The starting design is a nanobody directed at MraZ, a transcriptional regulator from Flavobacteriaceae, and it sits against a mostly helical face of that target. All structures and binding effects here are computed, not measured, and may be mistaken.

Target sequence: MNLMGQYDCKADAKGRVTLPTALKNQLMPVINEDFVIKRAVFQKCLELYPKSEFDGLMLQVRAKRNISRDYDLFFRKFTAGMKKDVKVDSETGRLQIPKNLIEFAGIEKEVVLNAADDKIEIWDKDKYEAVLNESEDIYPDVAEKIFSNNGSDISQPGTTT

Starting nanobody: QVKLQESGGGLVQPGESLTLSCAVSVRITDDMILGWYRQAPGKQREMVASILNDGLTVYLDSVKGRFTVSRDNTKNTVKLQMNSLKPEDTAIYYCNAHDKWSPSLEDYWGQGTQVTVSS

Structure prediction before any mutation:
């Protein structure tokens, strides 16, 4: 799945967001699936997945498990507060974000939706902008690491299958 | 109680094929990940192949293209077709079942079946 784009929207007082039409249209092949919403592992944002994409990610995560304290800690954080039966309304693009996830991400009113391949990140707008500003000083070093053969990323799907 | 029973192991020559089968004592659910692990002498147990309800699969890199995992929910079985076997594939092969949402310590394991690939 090749979701792309950054979108602004608003959360209402009950934690509901409406996906902009352009993003909803990208989701139409999967719009009638259940969705999974969870905490990001490395950032104070949320991740929204179609069930079909999340099942593939979960299979990869489970394939790497071992009996270790590090894996147990990772898996607990990976699944913390997750909700696996989220619906996106196919006509309106509306979805309900669970209250515990609103609180984790610090979502107040202004939301950024960042669509990236198999998922949509859901950010509080001020926090999103703060993270981008903080990373500007280290971005050249991070980009160099990613484009060298030294980098690895356990959150990346198994693209070499 | 979930019980897993493997069959189909044996001694074969390099390049030959084997099919492992695993009978699962309960109805296989949509959330179950079924699969095969192996343990060679002196090595840690490793995942060989896993399969989810909709046919999504993952394979150990060294067996990809040679091994195929499949499941039959109506017969409560999971199979591993092993083609082009190599001496490096010699191991005890274990059937595994777990719920994709459960912690890793809640896995169900078979007792294992020996696969030996000799010259």
């Amino acid at each position: 799945m090749n979701l792309m784009g950054q979108y602004d929207c608003k959360a209402d007082a009950k934690g509901r967001v409406t996906l902009p039409t352009a993003l909803k249209n990208q989701l139409m092949p999967v719009i009638n699936e259940d969705f999974v919403i969870k905490r990001a592992v490395f950032q104070k944002c949320l991740e929204l997945y179609p069930k079909s994409e999340f099942d593939g990610l979960m299979l990869q995560v489970r394939a790497k498990r071992n009996i270790s304290r590090d894996y147990d800690l990772f898996f607990r954080k990976f699944t913390a507060g997750m909700k696996k039966d989220v619906k996106v309304d196919s006509e309106t693009g509306r979805l309900q974000i669970p209250k515990n996830l609103i609180e984790f991400a610090g979502i107040e009113k202004e939301v950024v939706l960042n669509a990236a391949d198999d998922k949509i990140e859901i950010w509080d707008k001020d926090k999103y902008e703060a993270v981008l500003n903080e990373s500007e000083d280290i971005y050249p070093d991070v980009a160099e690491k990613i484009f060298s053969n030294n980098g690895s990323d356990i959150s990346q799907p198994g693209t070499t299958t | 109680q979930v019980k897993l029973q493997e069959s189909g192991g044996g001694l074969v020559q390099p390049g030959e094929s084997l099919t492992l089968s695993c009978a699962v004592s309960v109805r296989i659910t949509d959330d179950m990940i079924l699969g095969w692990y192996r343990q060679a002498p002196g090595k840690q147990r490793e995942m060989v192949a896993s399969i989810l309800n909709d046919g999504l699969t993952v394979y150990l890199d060294s067996v990809k293209g040679r091994f195929t995992v499949s499941r039959d929910n109506t017969k409560n079985t999971v199979k591993l077709q092993m083609n082009s076997l190599k001496p490096e594939d010699t191991a005890i092969y274990y059937c595994n079942a777990h719920d994709k949402w459960s912690p890793s310590l809640e896995d169900y394991w078979g007792q294992g079946t020996q696969v030996t690939v000799s010259s």

Numbering runs sequentially along each chain and follows no antibody scheme. In the binder's CDR2, Leu52 and Leu56 rest on target Asp55, Asp54 lies near that same negative charge, and Val58 covers target Leu59 and Ala63. Ile33 in CDR1 meets target Leu59 and Arg62, while framework Met47 touches target Ala63. In CDR3, His98 lies against target Arg62 and Arg65, Lys100 and Asp107 form salt bridges with target Asp55 and Arg65 respectively, and Trp101 nestles among target Phe54, Met58, Met82 and Lys84. Each candidate is built from the best design so far, the parent, and compared with it.

What happens with G55R in CDR2 and K100Y in CDR3? The candidate comes out far ahead in the prediction and becomes the parent. Binder position 55 makes no lasting contact either way. Lys100 paired with target Asp55 but sat near the positive Lys51, whereas Tyr100 hydrogen-bonds to Asp55 and lays its ring on target Phe54 and Met58. The pose shifts, losing backbone hydrogen bonds to target Arg62, and binder Asp31 gains salt bridges to target Lys51 and Lys84, though it also nears Asp55. Tyrosine plausibly suits this partly greasy, partly polar spot, but the two mutations share the credit.

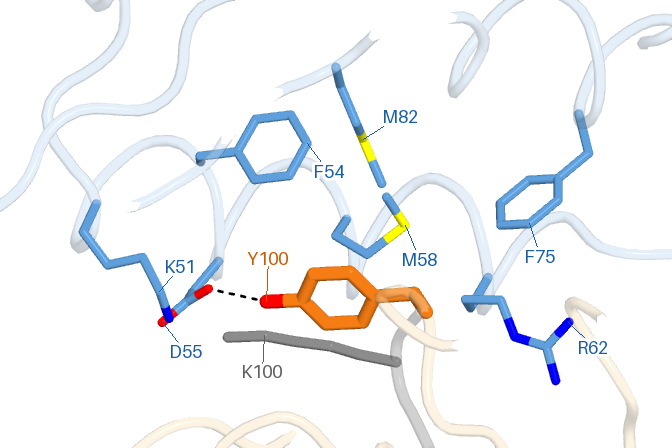
K100Y, with the old side chain gray, the new one orange, and target residues including Lys51, Phe54, Asp55 and Met58 blue. Each close-up shows one of several predicted models, with close polar atoms joined by dashes; only those that persist from model to model count as bonds in the text.

How does L56V, a shorter side chain in CDR2, fare? It underperforms the parent in silico. Leu56 lay against target Asp55, and Val56 meets target Leu59 instead. Although that is a more hydrophobic partner, the result suggests that leucine's longer reach fits this edge better.

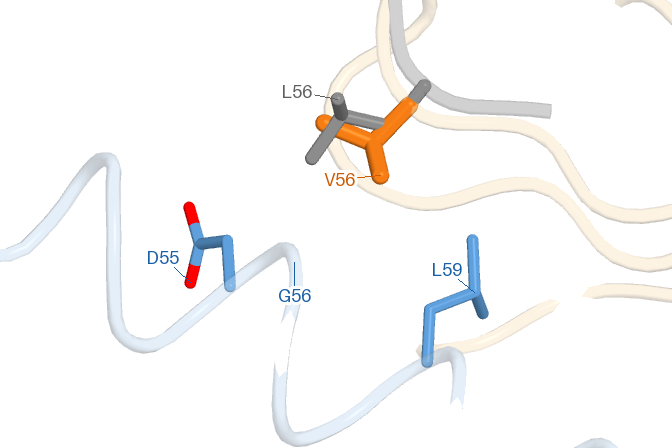
L56V beside target Asp55, Gly56 and Leu59.

What about T57E in CDR2 together with H98Y in CDR3? The prediction puts them about level with the parent, which stays. Binder residue 57 only grazes target Leu59 in either form. Tyr98 keeps the histidine's contact with target Arg62 and reaches Phe75, while binder Leu105 loses its packing on that ring. The exchange may cancel out, or one mutation may mask the other.

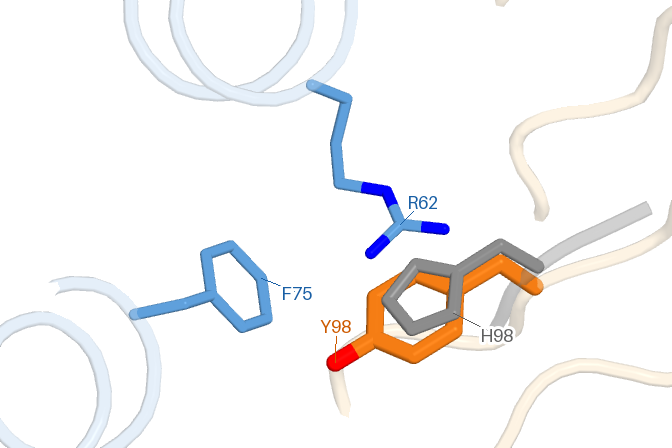
H98Y with target Arg62 and Phe75.

And H98F on its own? This candidate is expected to be a stronger binder, and it becomes the parent. Like His98, Phe98 lies against target Arg62, and it also touches Phe75. An arginine offers a hydrocarbon stem and a flat face as well as a charge, so a less polar neighbor may pack against it more favorably.

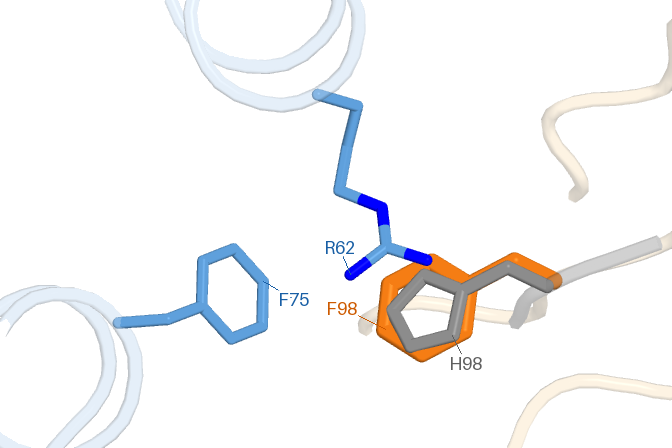
H98F with target Arg62 and Phe75.

What do N53R and L56V do together in CDR2? They come out behind in the prediction. Asn53 hardly reached target Asp55; Arg53 forms a salt bridge with it but also presses against the like-charged target Lys51. Val56 again trades target Asp55 for Leu59. Since L56V fell behind alone, we can say only that the arginine does not rescue it.

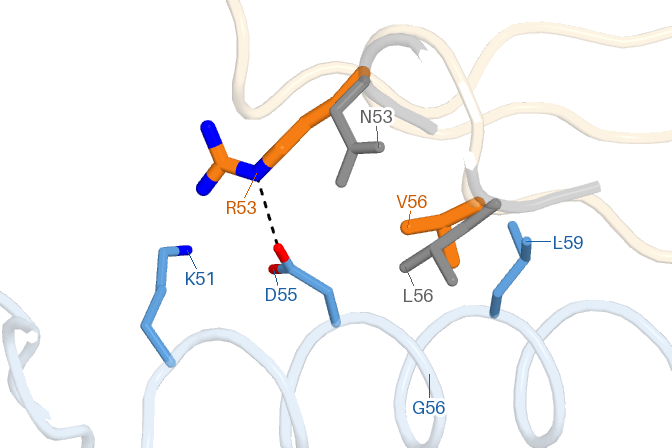
N53R and L56V near target Lys51, Asp55 and Leu59.

Where do F98Y and Y100N in CDR3 leave us? With a candidate expected to be a weaker binder. Tyr98 preserves the contacts with target Arg62 and Phe75. Asn100 retains target Met58 but gives up the tyrosine's packing on Phe54 and hydrogen bond to Asp55, and binder Trp101 loses target Met82. The smaller residue at 100 is the likelier cause, though the added hydroxyl at 98 could contribute.

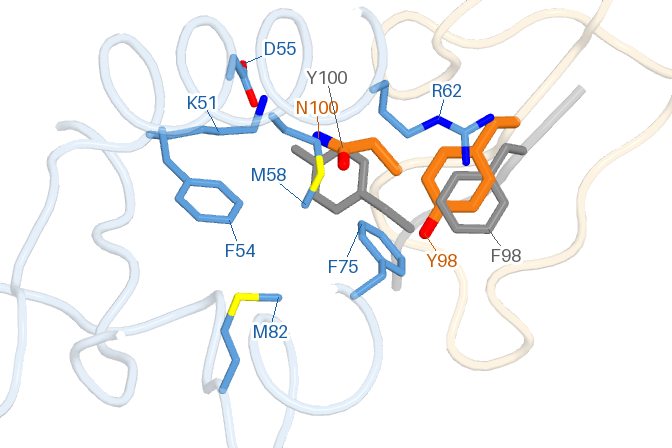
F98Y and Y100N among target Phe54, Asp55, Met58, Arg62 and Phe75.

Does T57I in CDR2 change anything? In silico it performs about as the parent does, and it is not kept. Isoleucine, like threonine, merely brushes target Leu59. Nearby, binder Leu56 gains target Gly56, while binder Met47 and Leu52 lose target Ala63 and Leu59 respectively. Position 57 seems too peripheral for extra hydrophobicity to matter.

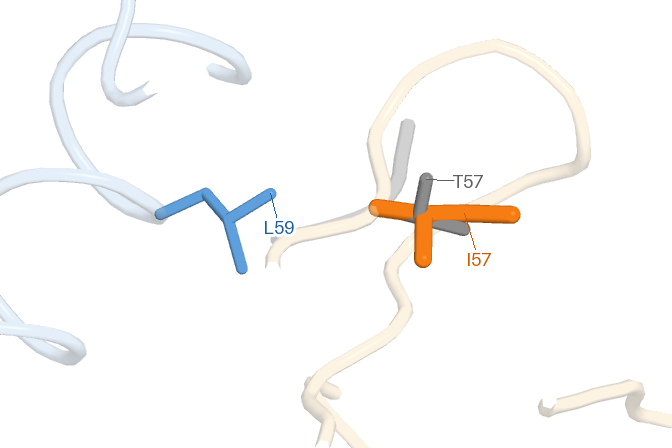
T57I beside target Leu59.

What if F98I puts a branched chain in place of the CDR3 ring? The prediction is essentially a tie, so Phe98 stays. Ile98 packs against target Arg62 without reaching Phe75, and binder Trp101 picks up target Phe54. Neither an aromatic ring at 98 nor its Phe75 contact appears essential, and a sizeable nonpolar group against Arg62 may be enough.

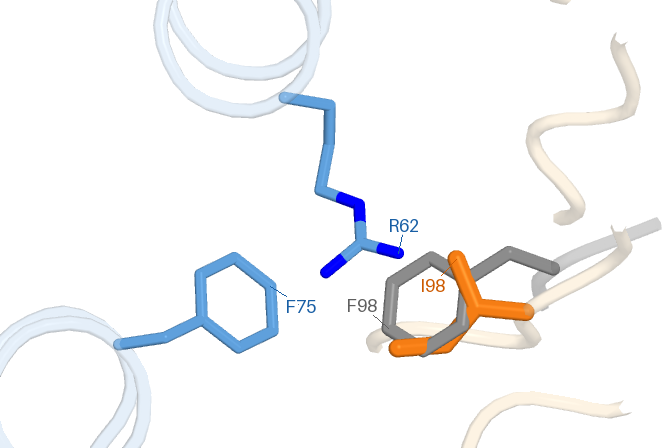
F98I with target Arg62 and Phe75.

How does D107E, a longer acid in CDR3, compare? It is expected to bind about as well as the parent and is not adopted. Both acids form salt bridges with target Arg62 and Arg65, although binder Trp101 loses target Met82 in this candidate. The flexible arginines can probably accommodate either length.

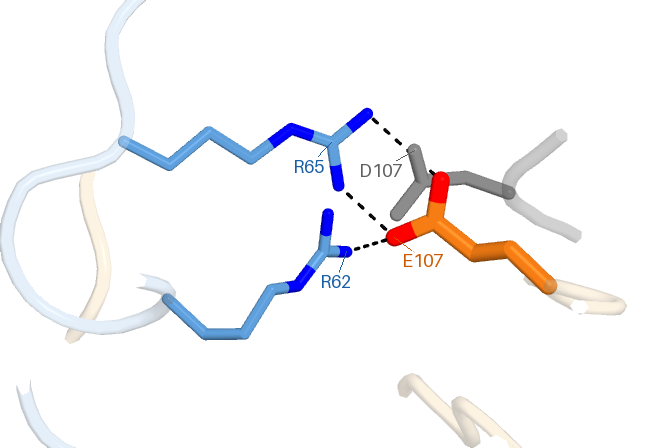
D107E with target Arg62 and Arg65.

What does an acid do at another CDR3 position, with F98E? It underperforms in silico by a wide margin. Glu98 still lies on target Arg62 and forms salt bridges with Arg62 and Arg65, but it loses Phe75. Isoleucine lost that contact harmlessly, so the charge is the likelier problem. Stripping water from a carboxylate is costly, and binder Asp107 already pairs with both arginines.

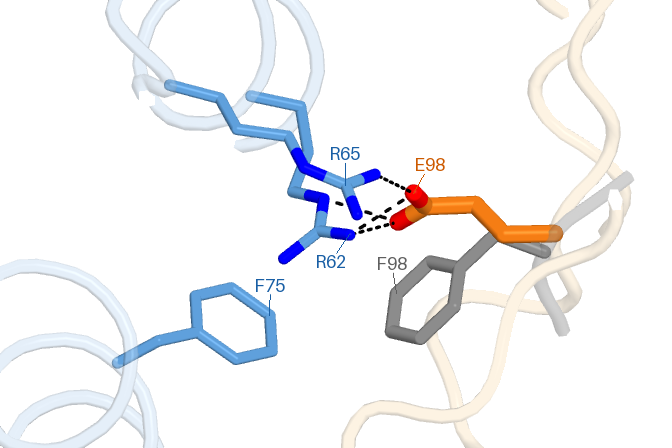
F98E with target Arg62, Arg65 and Phe75.

What follows from F98V with Y100G in CDR3? The pair comes out far behind in the prediction. Val98 keeps target Arg62 but not Phe75. Gly100 only skims target Met58 and Arg62, with nothing to replace the tyrosine's contacts on Phe54 and Asp55. Binder Asp107 also loses its salt bridge to target Arg62. Emptying position 100 probably does much of the harm, though the mutations are not separated.

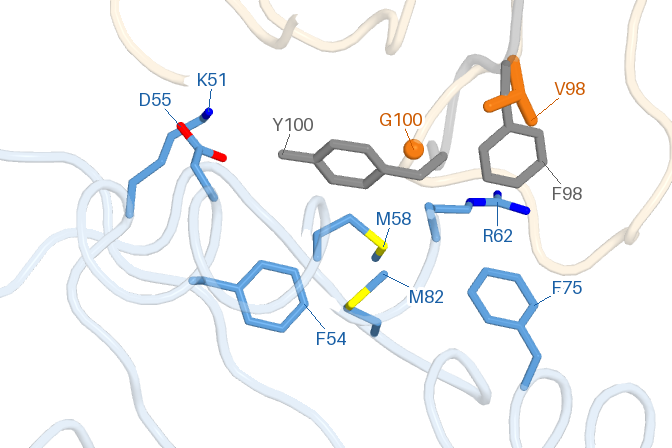
F98V and Y100G among target Phe54, Asp55, Met58, Arg62 and Phe75.

How is L52F received in CDR2? This candidate is expected to be a much weaker binder. Leucine and phenylalanine both pack against target Asp55 and Leu59, so the contacts do not explain the drop. One possibility is that the broad, rigid ring fits poorly in a space suited to leucine.

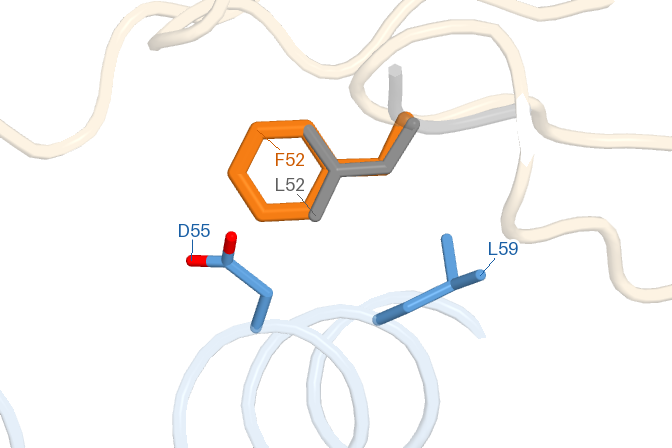
L52F against target Asp55 and Leu59.

And when L52F is joined by its CDR2 neighbor N53I? The candidate falls far behind the parent in the prediction. Phe52 has the same partners as before, and Ile53 packs on target Asp55, which the asparagine scarcely touched. L52F alone produced a large loss, and this added nonpolar contact with a charged residue does not repair it.

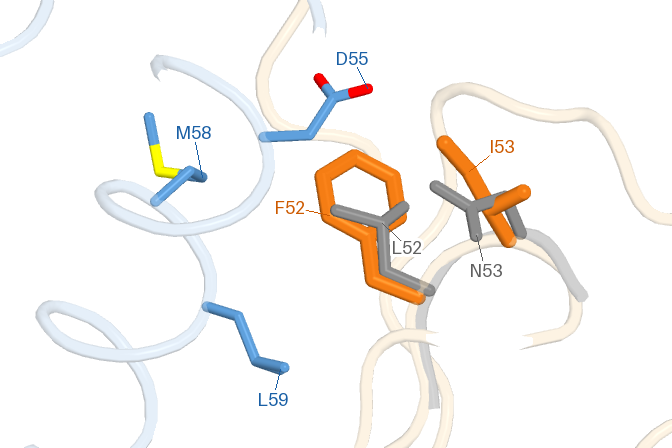
L52F and N53I near target Asp55, Met58 and Leu59.

What do D31N and I33V do in CDR1? Together they underperform in silico. Asn31 escapes the like charge of target Asp55, but it exchanges salt bridges with target Lys51 and Lys84 for a hydrogen bond to Lys51. Val33 holds on to target Arg62 and loses Met58 and Leu59. Binder Trp101 and Ser102 gain backbone hydrogen bonds to target Lys84, apparently without compensating. Either the lost charge or the lost packing could be responsible.

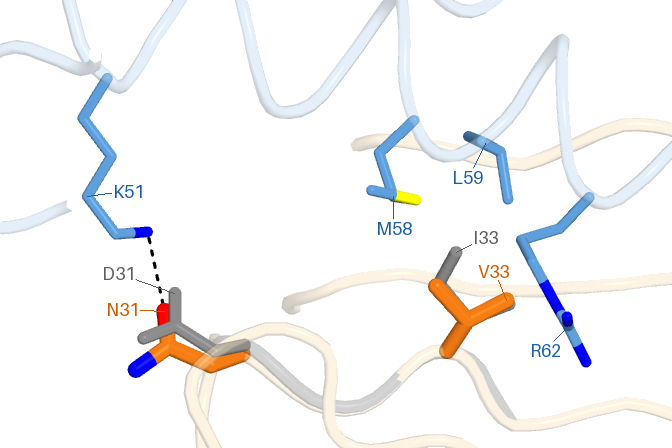
D31N and I33V near target Lys51, Met58, Leu59 and Arg62, with the old binder laid onto the new pose.

How about D54E in CDR2 with L105Q in CDR3? This candidate outperforms the parent in silico and takes its place. Neither acid at binder position 54 keeps a steady contact. Leu105 only grazed target Phe75 and Thr79, whereas Gln105 hydrogen-bonds to Thr79, and binder Trp101 gains target Phe54. A polar group may suit this rim better than a poorly buried leucine, but neither mutation is tested alone.

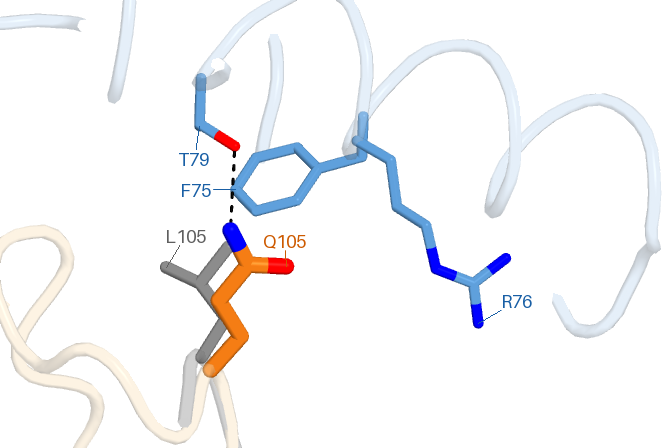
L105Q near target Phe75, Arg76 and Thr79.

What if Y100F and W101F make both CDR3 neighbors phenylalanine? The result is expected to be a weaker binder. Phe100 keeps target Phe54 and Met58 and adds Met82, but it has no hydroxyl to offer Asp55. Phe101 keeps target Val36, Phe54, Met82 and Lys84, yet misses Lys83, which the tryptophan reached. The hydrogen bond, the larger ring or both seem to matter.

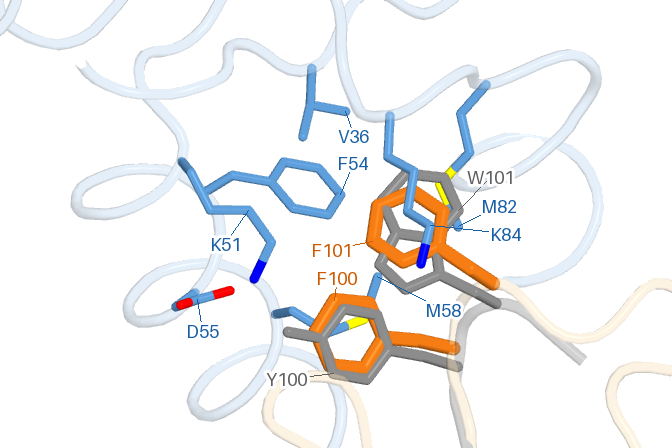
Y100F and W101F among target Val36, Phe54, Asp55, Met58, Met82 and Lys84.

What is the effect of I33A in CDR1? It comes out behind in the prediction. Ile33 spanned target Met58, Leu59 and Arg62, while alanine holds no steady contact with any of them. This single mutation supports the idea that position 33 needs enough hydrophobic bulk to reach the helix.

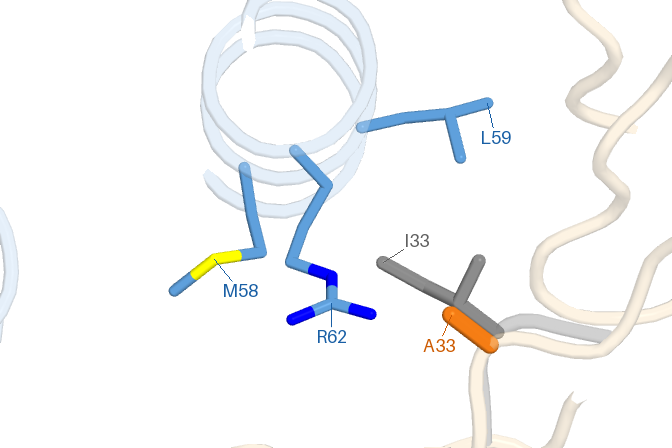
I33A opposite target Met58, Leu59 and Arg62.

How do L52R and L56N fare in CDR2? They underperform the parent in silico. Arg52 keeps the leucine's packing on target Asp55 and adds a salt bridge, but it brings positive charge close to target Lys51. Asn56 only grazes target Asp55 and Gly56, where Leu56 packed. Repulsion and looser packing may each offset the new ion pair.

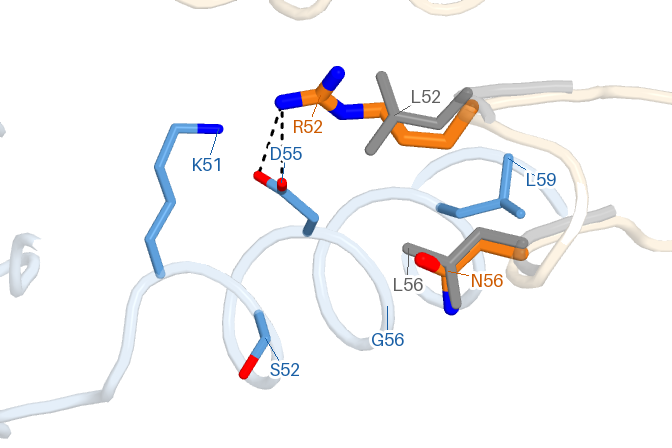
L52R and L56N near target Lys51, Asp55, Gly56 and Leu59.

The best design overall carries D54E, G55R, H98F, K100Y and L105Q. It comes out far ahead of the start in the prediction, and its interface is modelled with confidence.

Final nanobody: QVKLQESGGGLVQPGESLTLSCAVSVRITDDMILGWYRQAPGKQREMVASILNERLTVYLDSVKGRFTVSRDNTKNTVKLQMNSLKPEDTAIYYCNAFDYWSPSQEDYWGQGTQVTVSS

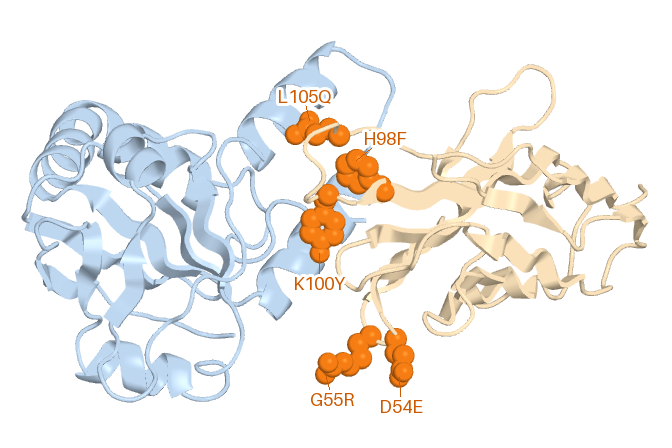
The whole final complex, with the target pale blue, the binder pale orange, and side chains that differ from the start as orange spheres.

So what does this target want from a binder? The predictions favor a core of large aromatics in CDR3: Tyr100 to cover target Phe54 and Met58 while hydrogen-bonding to Asp55, and Trp101 to fill the patch around target Val36, Met82 and Lys84. Binder position 98 does best with a substantial nonpolar group, phenylalanine or isoleucine, against target Arg62. Ile33 and the leucines at 52 and 56 supply closely fitted packing along the helix, alongside the untested Met47 and Val58.

Around that core, the favored design has Asp31 facing target Lys51 and Lys84, an acid of either length at 107 facing target Arg62 and Arg65, and Gln105 reaching target Thr79. Binder position 57 looks tolerant, and the value of Glu54 and Arg55 is unresolved.

The predictions argue against an acid at binder position 98, phenylalanine at 52, and shortening 33, 56 or 100, although that last evidence comes from paired mutations. Candidates that add a salt bridge from 52, 53 or 98 all fall behind, so on this surface snug packing appears to be worth more than an extra pair of opposite charges.